The target is prephenate dehydrogenase from Alteromonadaceae.

Target sequence: MNQVIDSLKQNLQLLYRKALDADARLDQLSAQGKGKFQQIFPAHAGFGTDNTRFSPYVAEVAEQVLQIEQAIDTPEPELIADTVKKMELLFSTLANFSASLKS

Starting nanobody, numbered sequentially along the chain: QVQLQESGGGLVQAGGSLRLSCAASGTIVSINIMGWYRQAPGKEREFVATILWDGSTDYADSVKGRFTISRDNAKNTVYLQMNSLKPEDTAVYYCAVKEIRKDGRVYWGQGTQVTVSS

Here is the predicted structure of the unmutated complex.
Amino acid sequence: MNQVIDSLKQNLQLLYRKALDADARLDQLSAQGKGKFQQIFPAHAGFGTDNTRFSPYVAEVAEQVLQIEQAIDTPEPELIADTVKKMELLFSTLANFSASLKS
Amino acid sequence: QVQLQESGGGLVQAGGSLRLSCAASGTIVSINIMGWYRQAPGKEREFVATILWDGSTDYADSVKGRFTISRDNAKNTVYLQMNSLKPEDTAVYYCAVKEIRKDGRVYWGQGTQVTVSS
């Protein structure tokens, strides 16, 4: 369990900085009038957050990592699986966003 | 709202040390991520270090072994101890605080100048 929690926290730190960088680029594009203000993920993607920036989605995942860490007993396996799924969605979407800026 | 105030910047010779502080005022959720970024003239802002609410740290490769991030949760303050400073460390250093809650925000400080002379 401690290895799982440590891995989630390492990924969270990476997600946090990637999201800050991406959001700064989105702010820059918005200030230039070049960005469309669409939600990062549709409502059915499983996030409770609805936002045009990445950081609020990372905050939602961070709350789940905290719940896993603070569980008195073994955390619900579904919570761990959902957290990993959301992290994978964020990583892939951040990578696609970064790639789109090169073109 | 949260306001961040950096201090501890200045001019220092190569090989020297500086300690940056960033005190957060206002109401902050106790579970948060704190970090340091820097921006040199003509360059993009770059990651330096982060520290989680439990003290877990991460560093950019360029500063590992020379810089140490720490925090004092009672004072809502994050520190950056910078040793073995190089001219390429010259930049404006910004602190950032991310609240860990649904719809949590990121707050940035105004920056403090660090200048390392050769």

All structures here, and all effects on binding judged from their interfaces, are computational predictions rather than measurements.

Trial 1 makes the edit W53→F in the binder's CDR2, and predicted affinity decreases. In the parent, the best design so far, W53 rests against the target's L12 and L66 and hydrogen-bonds to its E69. The variant cannot be placed on the target with confidence. Phenylalanine is still aromatic, but it is smaller and lacks the indole NH, so the site probably wants the broader ring, the hydrogen bond or both.

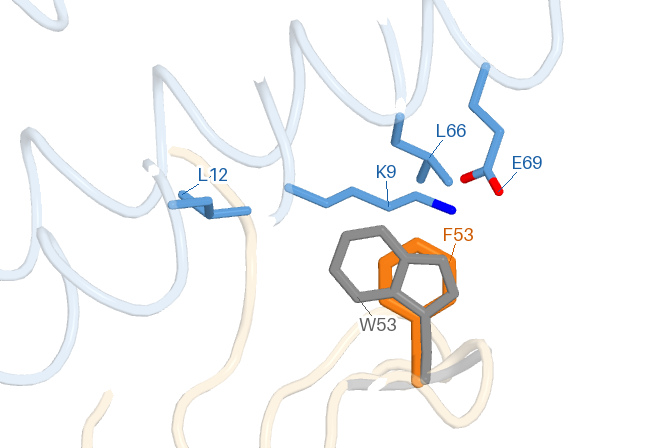
W53→F, laid onto the parent's pose near target K9, L12, L66 and E69, with the old side chain gray, the new one orange and target residues blue. Throughout, dashed lines are the polar contacts of just the one model drawn; a bond that most other predictions lack is treated as absent in the text.

Trial 2 tries D58→G, also in CDR2. Predicted affinity decreases. The parent's D58 forms a salt bridge with target R17, whereas the glycine variant has no reliable binding pose. Glycine removes the whole side chain and loosens the backbone, so the loss need not come from the charge alone.

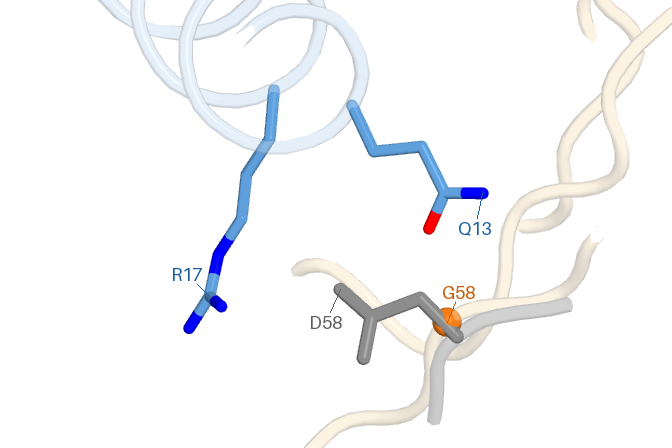
D58→G beside target Q13 and R17.

With S56→I + K102→T in trial 3, predicted affinity decreases. S56 in CDR2 has a backbone hydrogen bond with target Q13, and K102 in CDR3 has one with target E63. After the edits, the complex is too uncertain to read contacts from. Both new residues are β-branched and might disturb the local backbone shape, but either edit could be responsible.

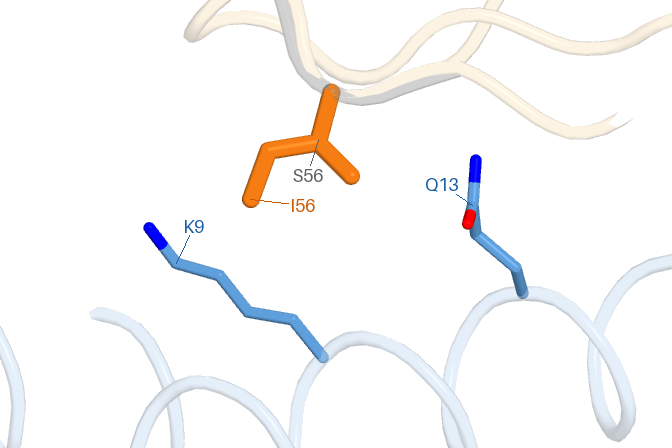
S56→I near target K9 and Q13.

Trial 4 combines I33→L + D58→Q and leaves predicted affinity about the same. In CDR1, leucine lies against target Y16 as isoleucine does. Q58 gives up the salt bridge to R17, but hydrogen-bonds to the backbone of target Q10 and meets Q13 through packing and a backbone hydrogen bond. Elsewhere, the binder's W53 reaches target V65, its I31 leaves target L66, and the backbone bonds at S56 and K102 disappear. Gains and losses seem to balance, suggesting that the salt bridge is replaceable. The parent stays.

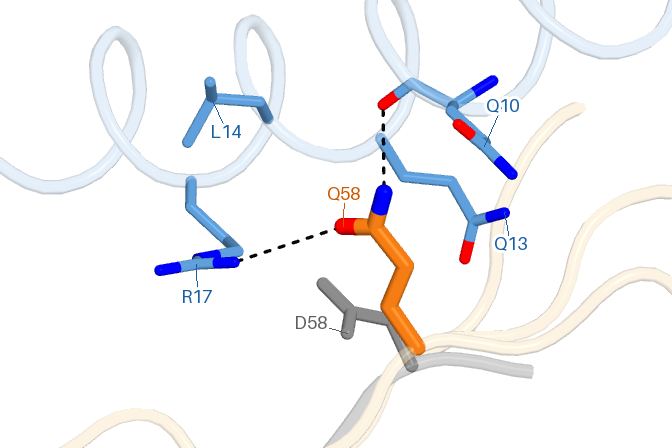
D58→Q among target Q10, Q13, L14 and R17.

In trial 5, D103→L in CDR3 decreases predicted affinity. D103 has no persistent contact with the target, yet the leucine variant fails to settle into a dependable pose. The contacts do not explain this, though aspartate may help shape the loop or suit an exposed position better.

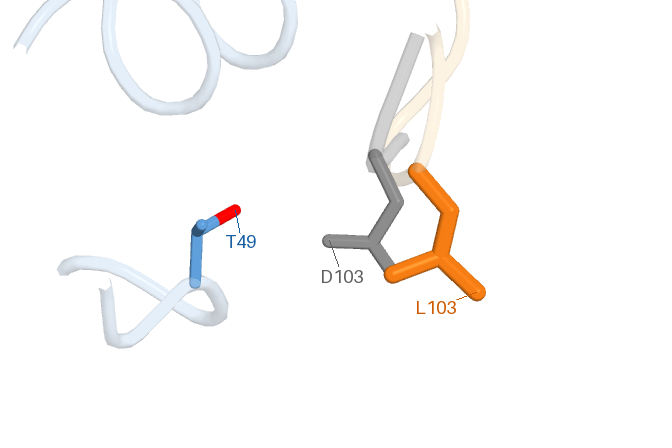
D103→L with target T49.

Trial 6 puts T57→P into CDR2, with no real change in predicted affinity. Both residues only graze target Q13. The position appears to contribute little directly and to tolerate proline's rigid backbone. The edit is not kept.

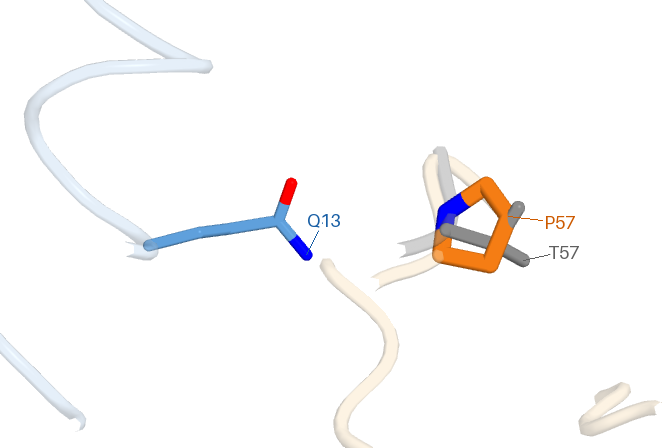
T57→P next to target Q13.

Trial 7 is K98→F in CDR3, and predicted affinity increases greatly. Lysine lies against target Y16, S55 and A59. Phenylalanine keeps those neighbors and adds target V58. This patch is largely nonpolar, so a flat, uncharged ring plausibly fills it better than a flexible chain with a charged tip. Further along the loop, R101 gains a salt bridge with target E63 and G104 a backbone hydrogen bond with target S55, while K102 loses its bond to E63. This variant becomes the parent.

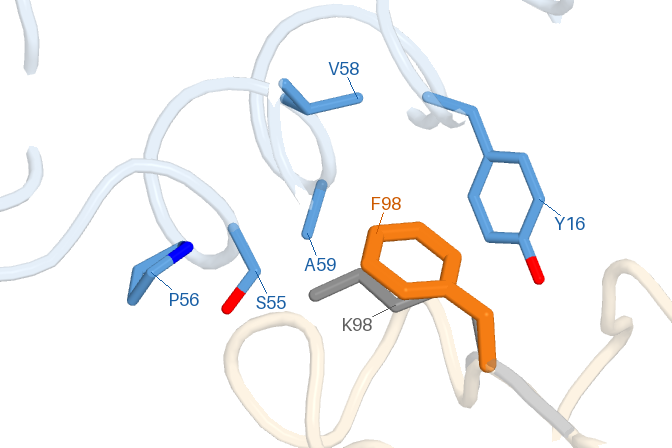
K98→F among target Y16, S55, P56, V58 and A59.

Trial 8 introduces L52→D in CDR2. Predicted affinity decreases sharply. Leucine sits against target K9 and Q13, which aspartate hardly reaches. Other packing goes too: the binder's D54 against K9, its D58 against Q13 and its F98 against target S55. Although K9 is positive, an acid here forms no salt bridge with it. Leucine's nonpolar bulk, lying along the stems of these long polar side chains, is probably what counts.

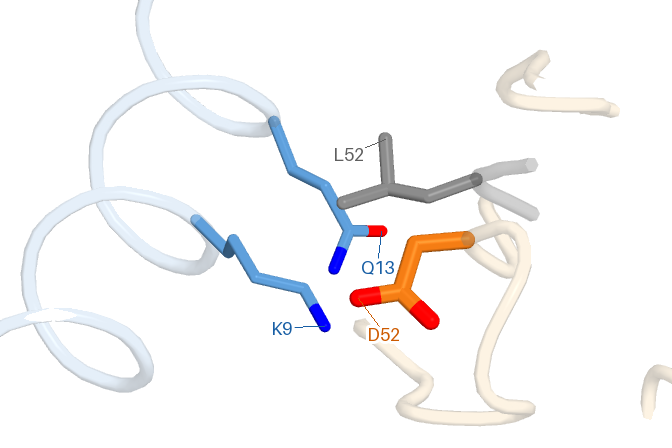
L52→D beside target K9 and Q13.

For I31→L + D58→N in trial 9, predicted affinity is essentially unchanged. Leucine takes over isoleucine's contact between CDR1 and target L66. In the current parent, D58 leans on target Q13 rather than pairing with R17; asparagine does the same and adds a hydrogen bond to target Q10. Position 58 again seems to manage without a negative charge, but neither edit is carried forward.

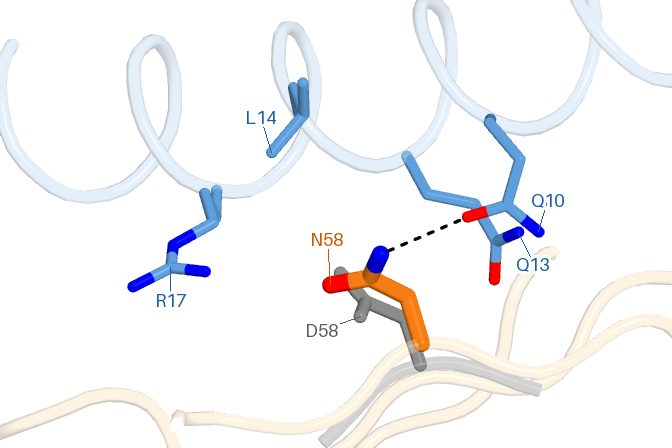
D58→N among target Q10, Q13, L14 and R17.

Trial 10 pairs F98→L + V106→F in CDR3, and predicted affinity holds about level. L98 retains target Y16, S55 and V58 but lets go of A59. Where V106 meets only target L20, F106 also covers Y16, A19 and S55. The binder's G35 and A96 gain backbone hydrogen bonds with Y16. The larger residue at 106 may compensate for the smaller one at 98, though the pair does not separate their effects. The parent is retained.

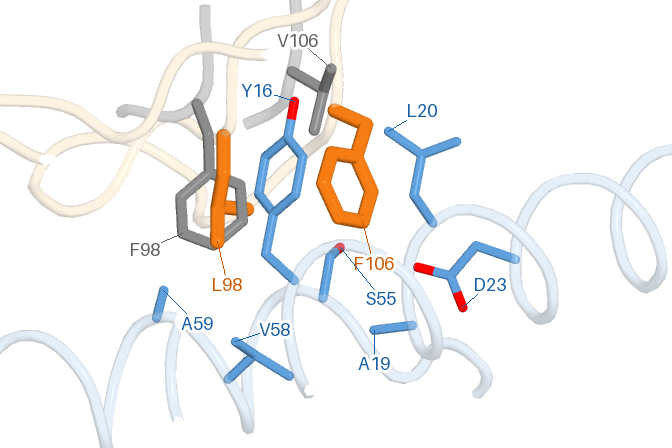
F98→L + V106→F with target Y16, A19, L20, D23, S55, V58 and A59.

With G104→A, the CDR3 edit of trial 11, predicted affinity decreases. Glycine's backbone hydrogen bond with target S55 is lost, and alanine merely brushes target P56. Even a methyl group may prevent the close approach or backbone turn that this bond needs.

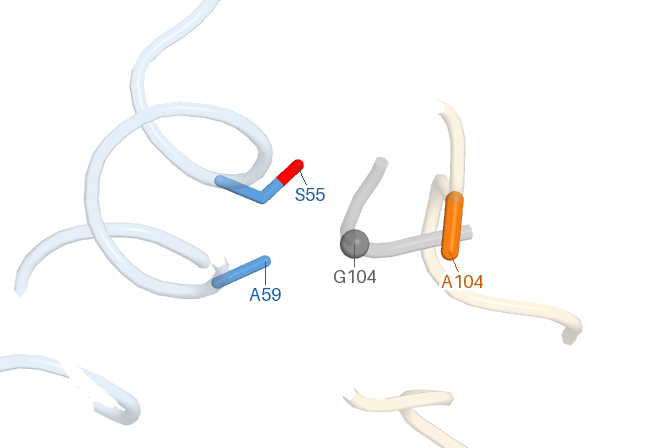
G104→A near target S55 and A59.

Trial 12 makes W53→A + S56→D in CDR2, for a large decrease in predicted affinity. No trustworthy pose emerges. Alanine strips away the ring that covers target L12 and L66 and bonds to E69, while S56 is only in glancing contact with target K9 and Q13 in this parent. Given trial 1, the missing tryptophan is the likelier cause, although the new aspartate may contribute.

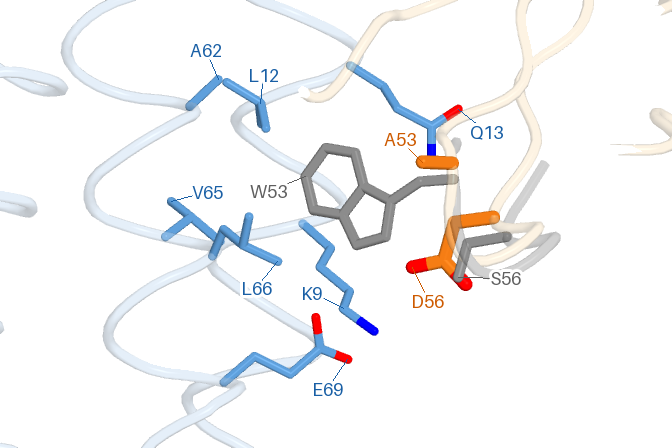
W53→A + S56→D with target K9, L12, Q13, A62, V65, L66 and E69.

In trial 13, F98→W decreases predicted affinity. Tryptophan keeps target Y16 and reaches L20, but gives up S55, V58 and A59. The binder's T50 also stops packing against Y16, and its D54 against target K9. The indole seems too large to sit where phenylalanine does, so this patch appears to reward fit more than sheer size.

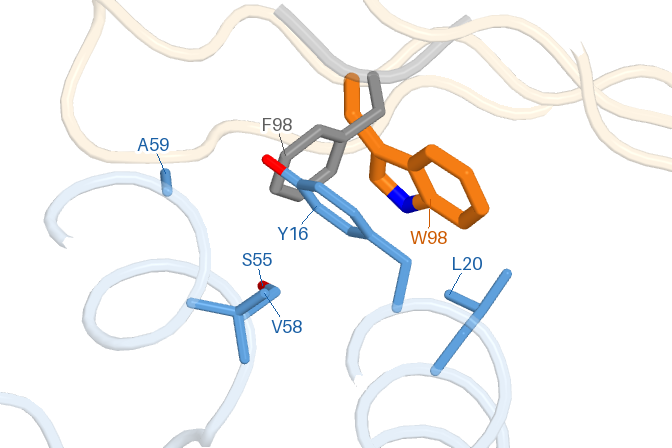
F98→W among target Y16, L20, S55, V58 and A59.

Trial 14 tests L52→A, and predicted affinity decreases steeply. Alanine loses target K9 and is left just skimming Q13. The binder's I100 picks up target Y16, but its T50, D58 and F98 lose their packing with Y16, Q13 and S55, respectively. Since a small neutral residue fares poorly just as aspartate does, the common cause is probably the loss of leucine's bulk, which may also help seat the surrounding interface.

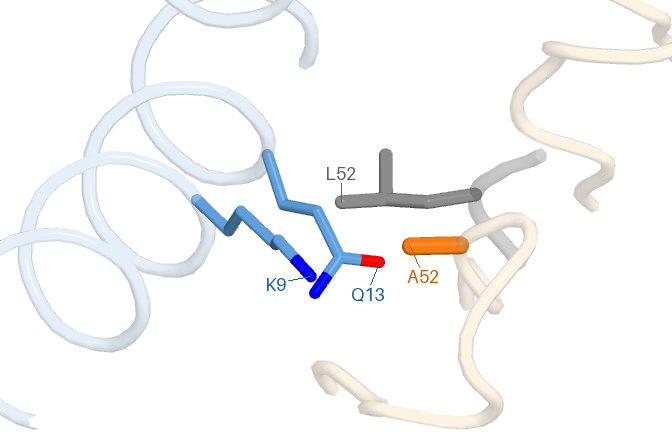
L52→A beside target K9 and Q13.

Trial 15 brings D54→W to CDR2. The decrease in predicted affinity is large. D54 lies against target K9 and forms a salt bridge with it, despite being close to the like-charged E69. With tryptophan, the binding pose becomes uncertain. Relieving that repulsion apparently cannot make up for losing the salt bridge, crowding the loop or both.

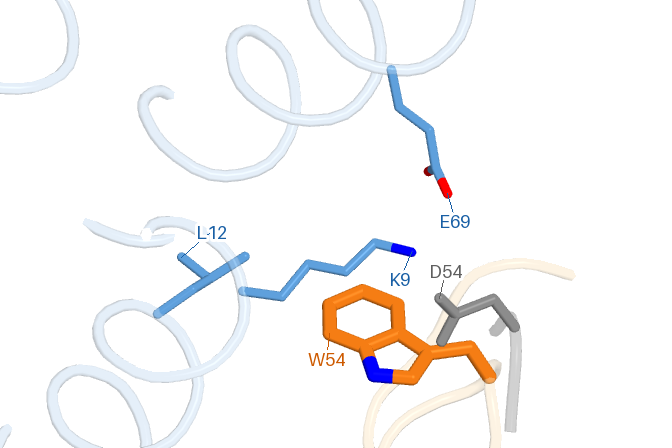
D54→W near target K9, L12 and E69.

After A96→G at the base of CDR3 in trial 16, predicted affinity decreases. Alanine and glycine alike make only marginal contact with target Y16, so the interface offers no clear explanation. Glycine may make the strand that supports the loop less stable.

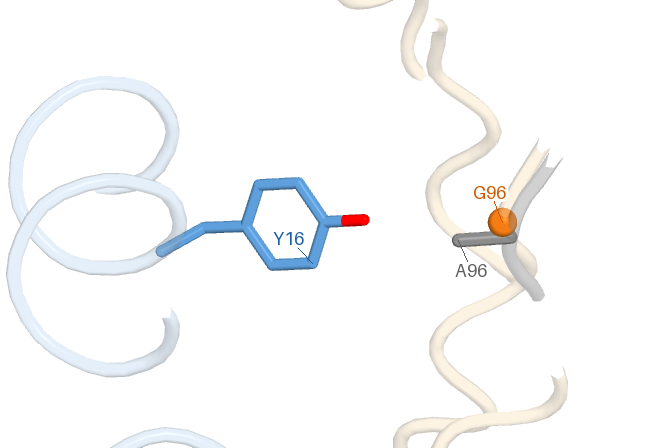
A96→G next to target Y16.

Trial 17 combines D58→Y + R101→K, and predicted affinity increases. Tyrosine extends position 58's packing from target Q13 to Q10 as well. In CDR3, R101 both packs against target E63 and forms a salt bridge with it, whereas K101 scarcely meets it. The ring's wider cover of the glutamines is a plausible source of the gain, but neither edit is tested alone. Both pass into the new parent.

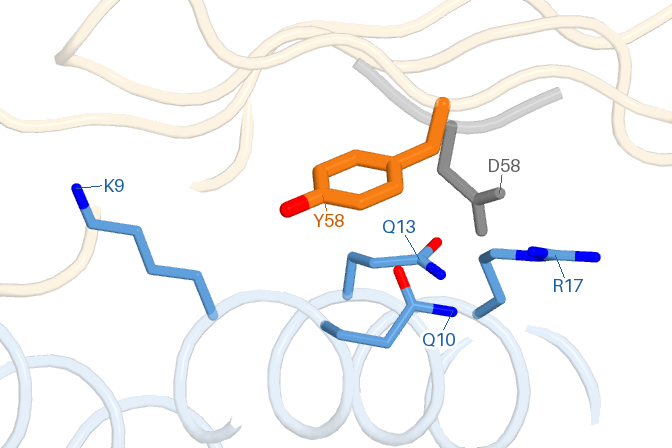
D58→Y among target K9, Q10, Q13 and R17.

In trial 18, Y58→R decreases predicted affinity substantially. Arginine still lies against target Q13, but loses Q10 and brings a positive charge close to target R17. Repulsion is a likely contributor, since acidic and neutral side chains that reach Q13 are all accommodated here.

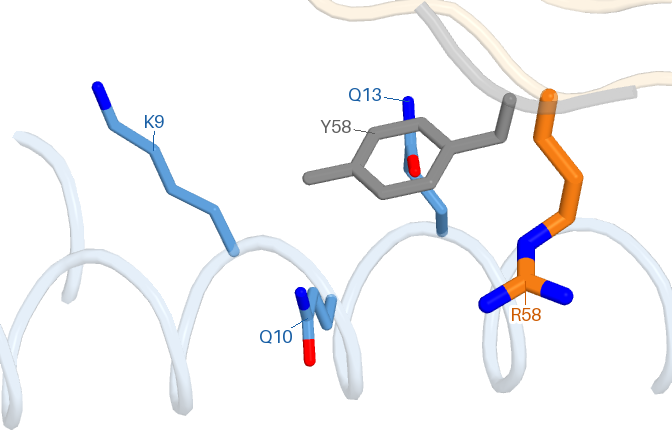
Y58→R near target K9, Q10 and Q13.

Trial 19 makes I31→T in CDR1. Predicted affinity increases. Isoleucine rests on target L66, while threonine has no lasting contact with the target. Away from the edit, the binder's framework residue Y37 gains packing and a hydrogen bond with target Y16, and F98 reaches target L20. The smaller, more polar residue may let the binder settle more closely around Y16, an indirect effect that its own contacts cannot establish. The edit is kept.

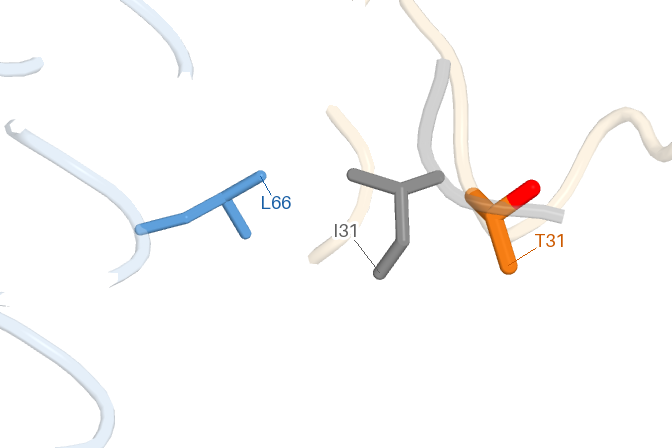
I31→T beside target L66.

The best design overall carries I31→T + D58→Y + K98→F + R101→K. Its modelled interface is confident, and its predicted affinity is far higher than that of the starting nanobody.

Final sequence: QVQLQESGGGLVQAGGSLRLSCAASGTIVSTNIMGWYRQAPGKEREFVATILWDGSTYYADSVKGRFTISRDNAKNTVYLQMNSLKPEDTAVYYCAVFEIKKDGRVYWGQGTQVTVSS

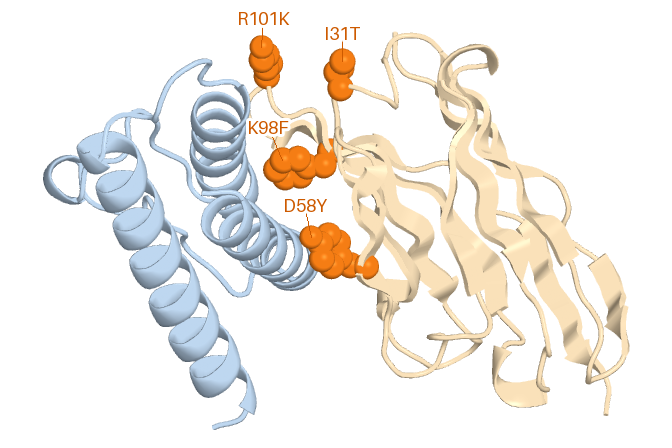
The final complex, with the target pale blue, the binder pale orange and the side chains that differ from the start as orange spheres.

The predictions favor a binder that covers the target's helical face around Y16 and L20 with well-fitted nonpolar side chains. Phenylalanine at binder position 98 spans those residues along with S55, V58 and A59. Leucine there is tolerated in combination with F106, while lysine and tryptophan do less well. The binder's I33, Y37, V106 and W108 complete this patch, with F47 against target R17 and I100 against target A62, E63 and L66.

In CDR2, the predictions favor leucine at 52 against target K9, tryptophan at 53 to cover L12, V65 and L66 and bond to E69, and aspartate at 54 to pair with K9. Position 58 is best served by a side chain that lies along Q10 and Q13, with tyrosine in the best design. Glycine at 104 preserves the backbone bond to target S55, whereas hydrophobic contact from position 31 and a salt bridge from 101 appear dispensable.

The changes to avoid, on these predictions, are smaller residues at 52 or 53, a bulky replacement for D54, glycine or a positive charge at 58, and added bulk at 104. The binder's A96 and D103 are also best left in place, although they make little contact with the target.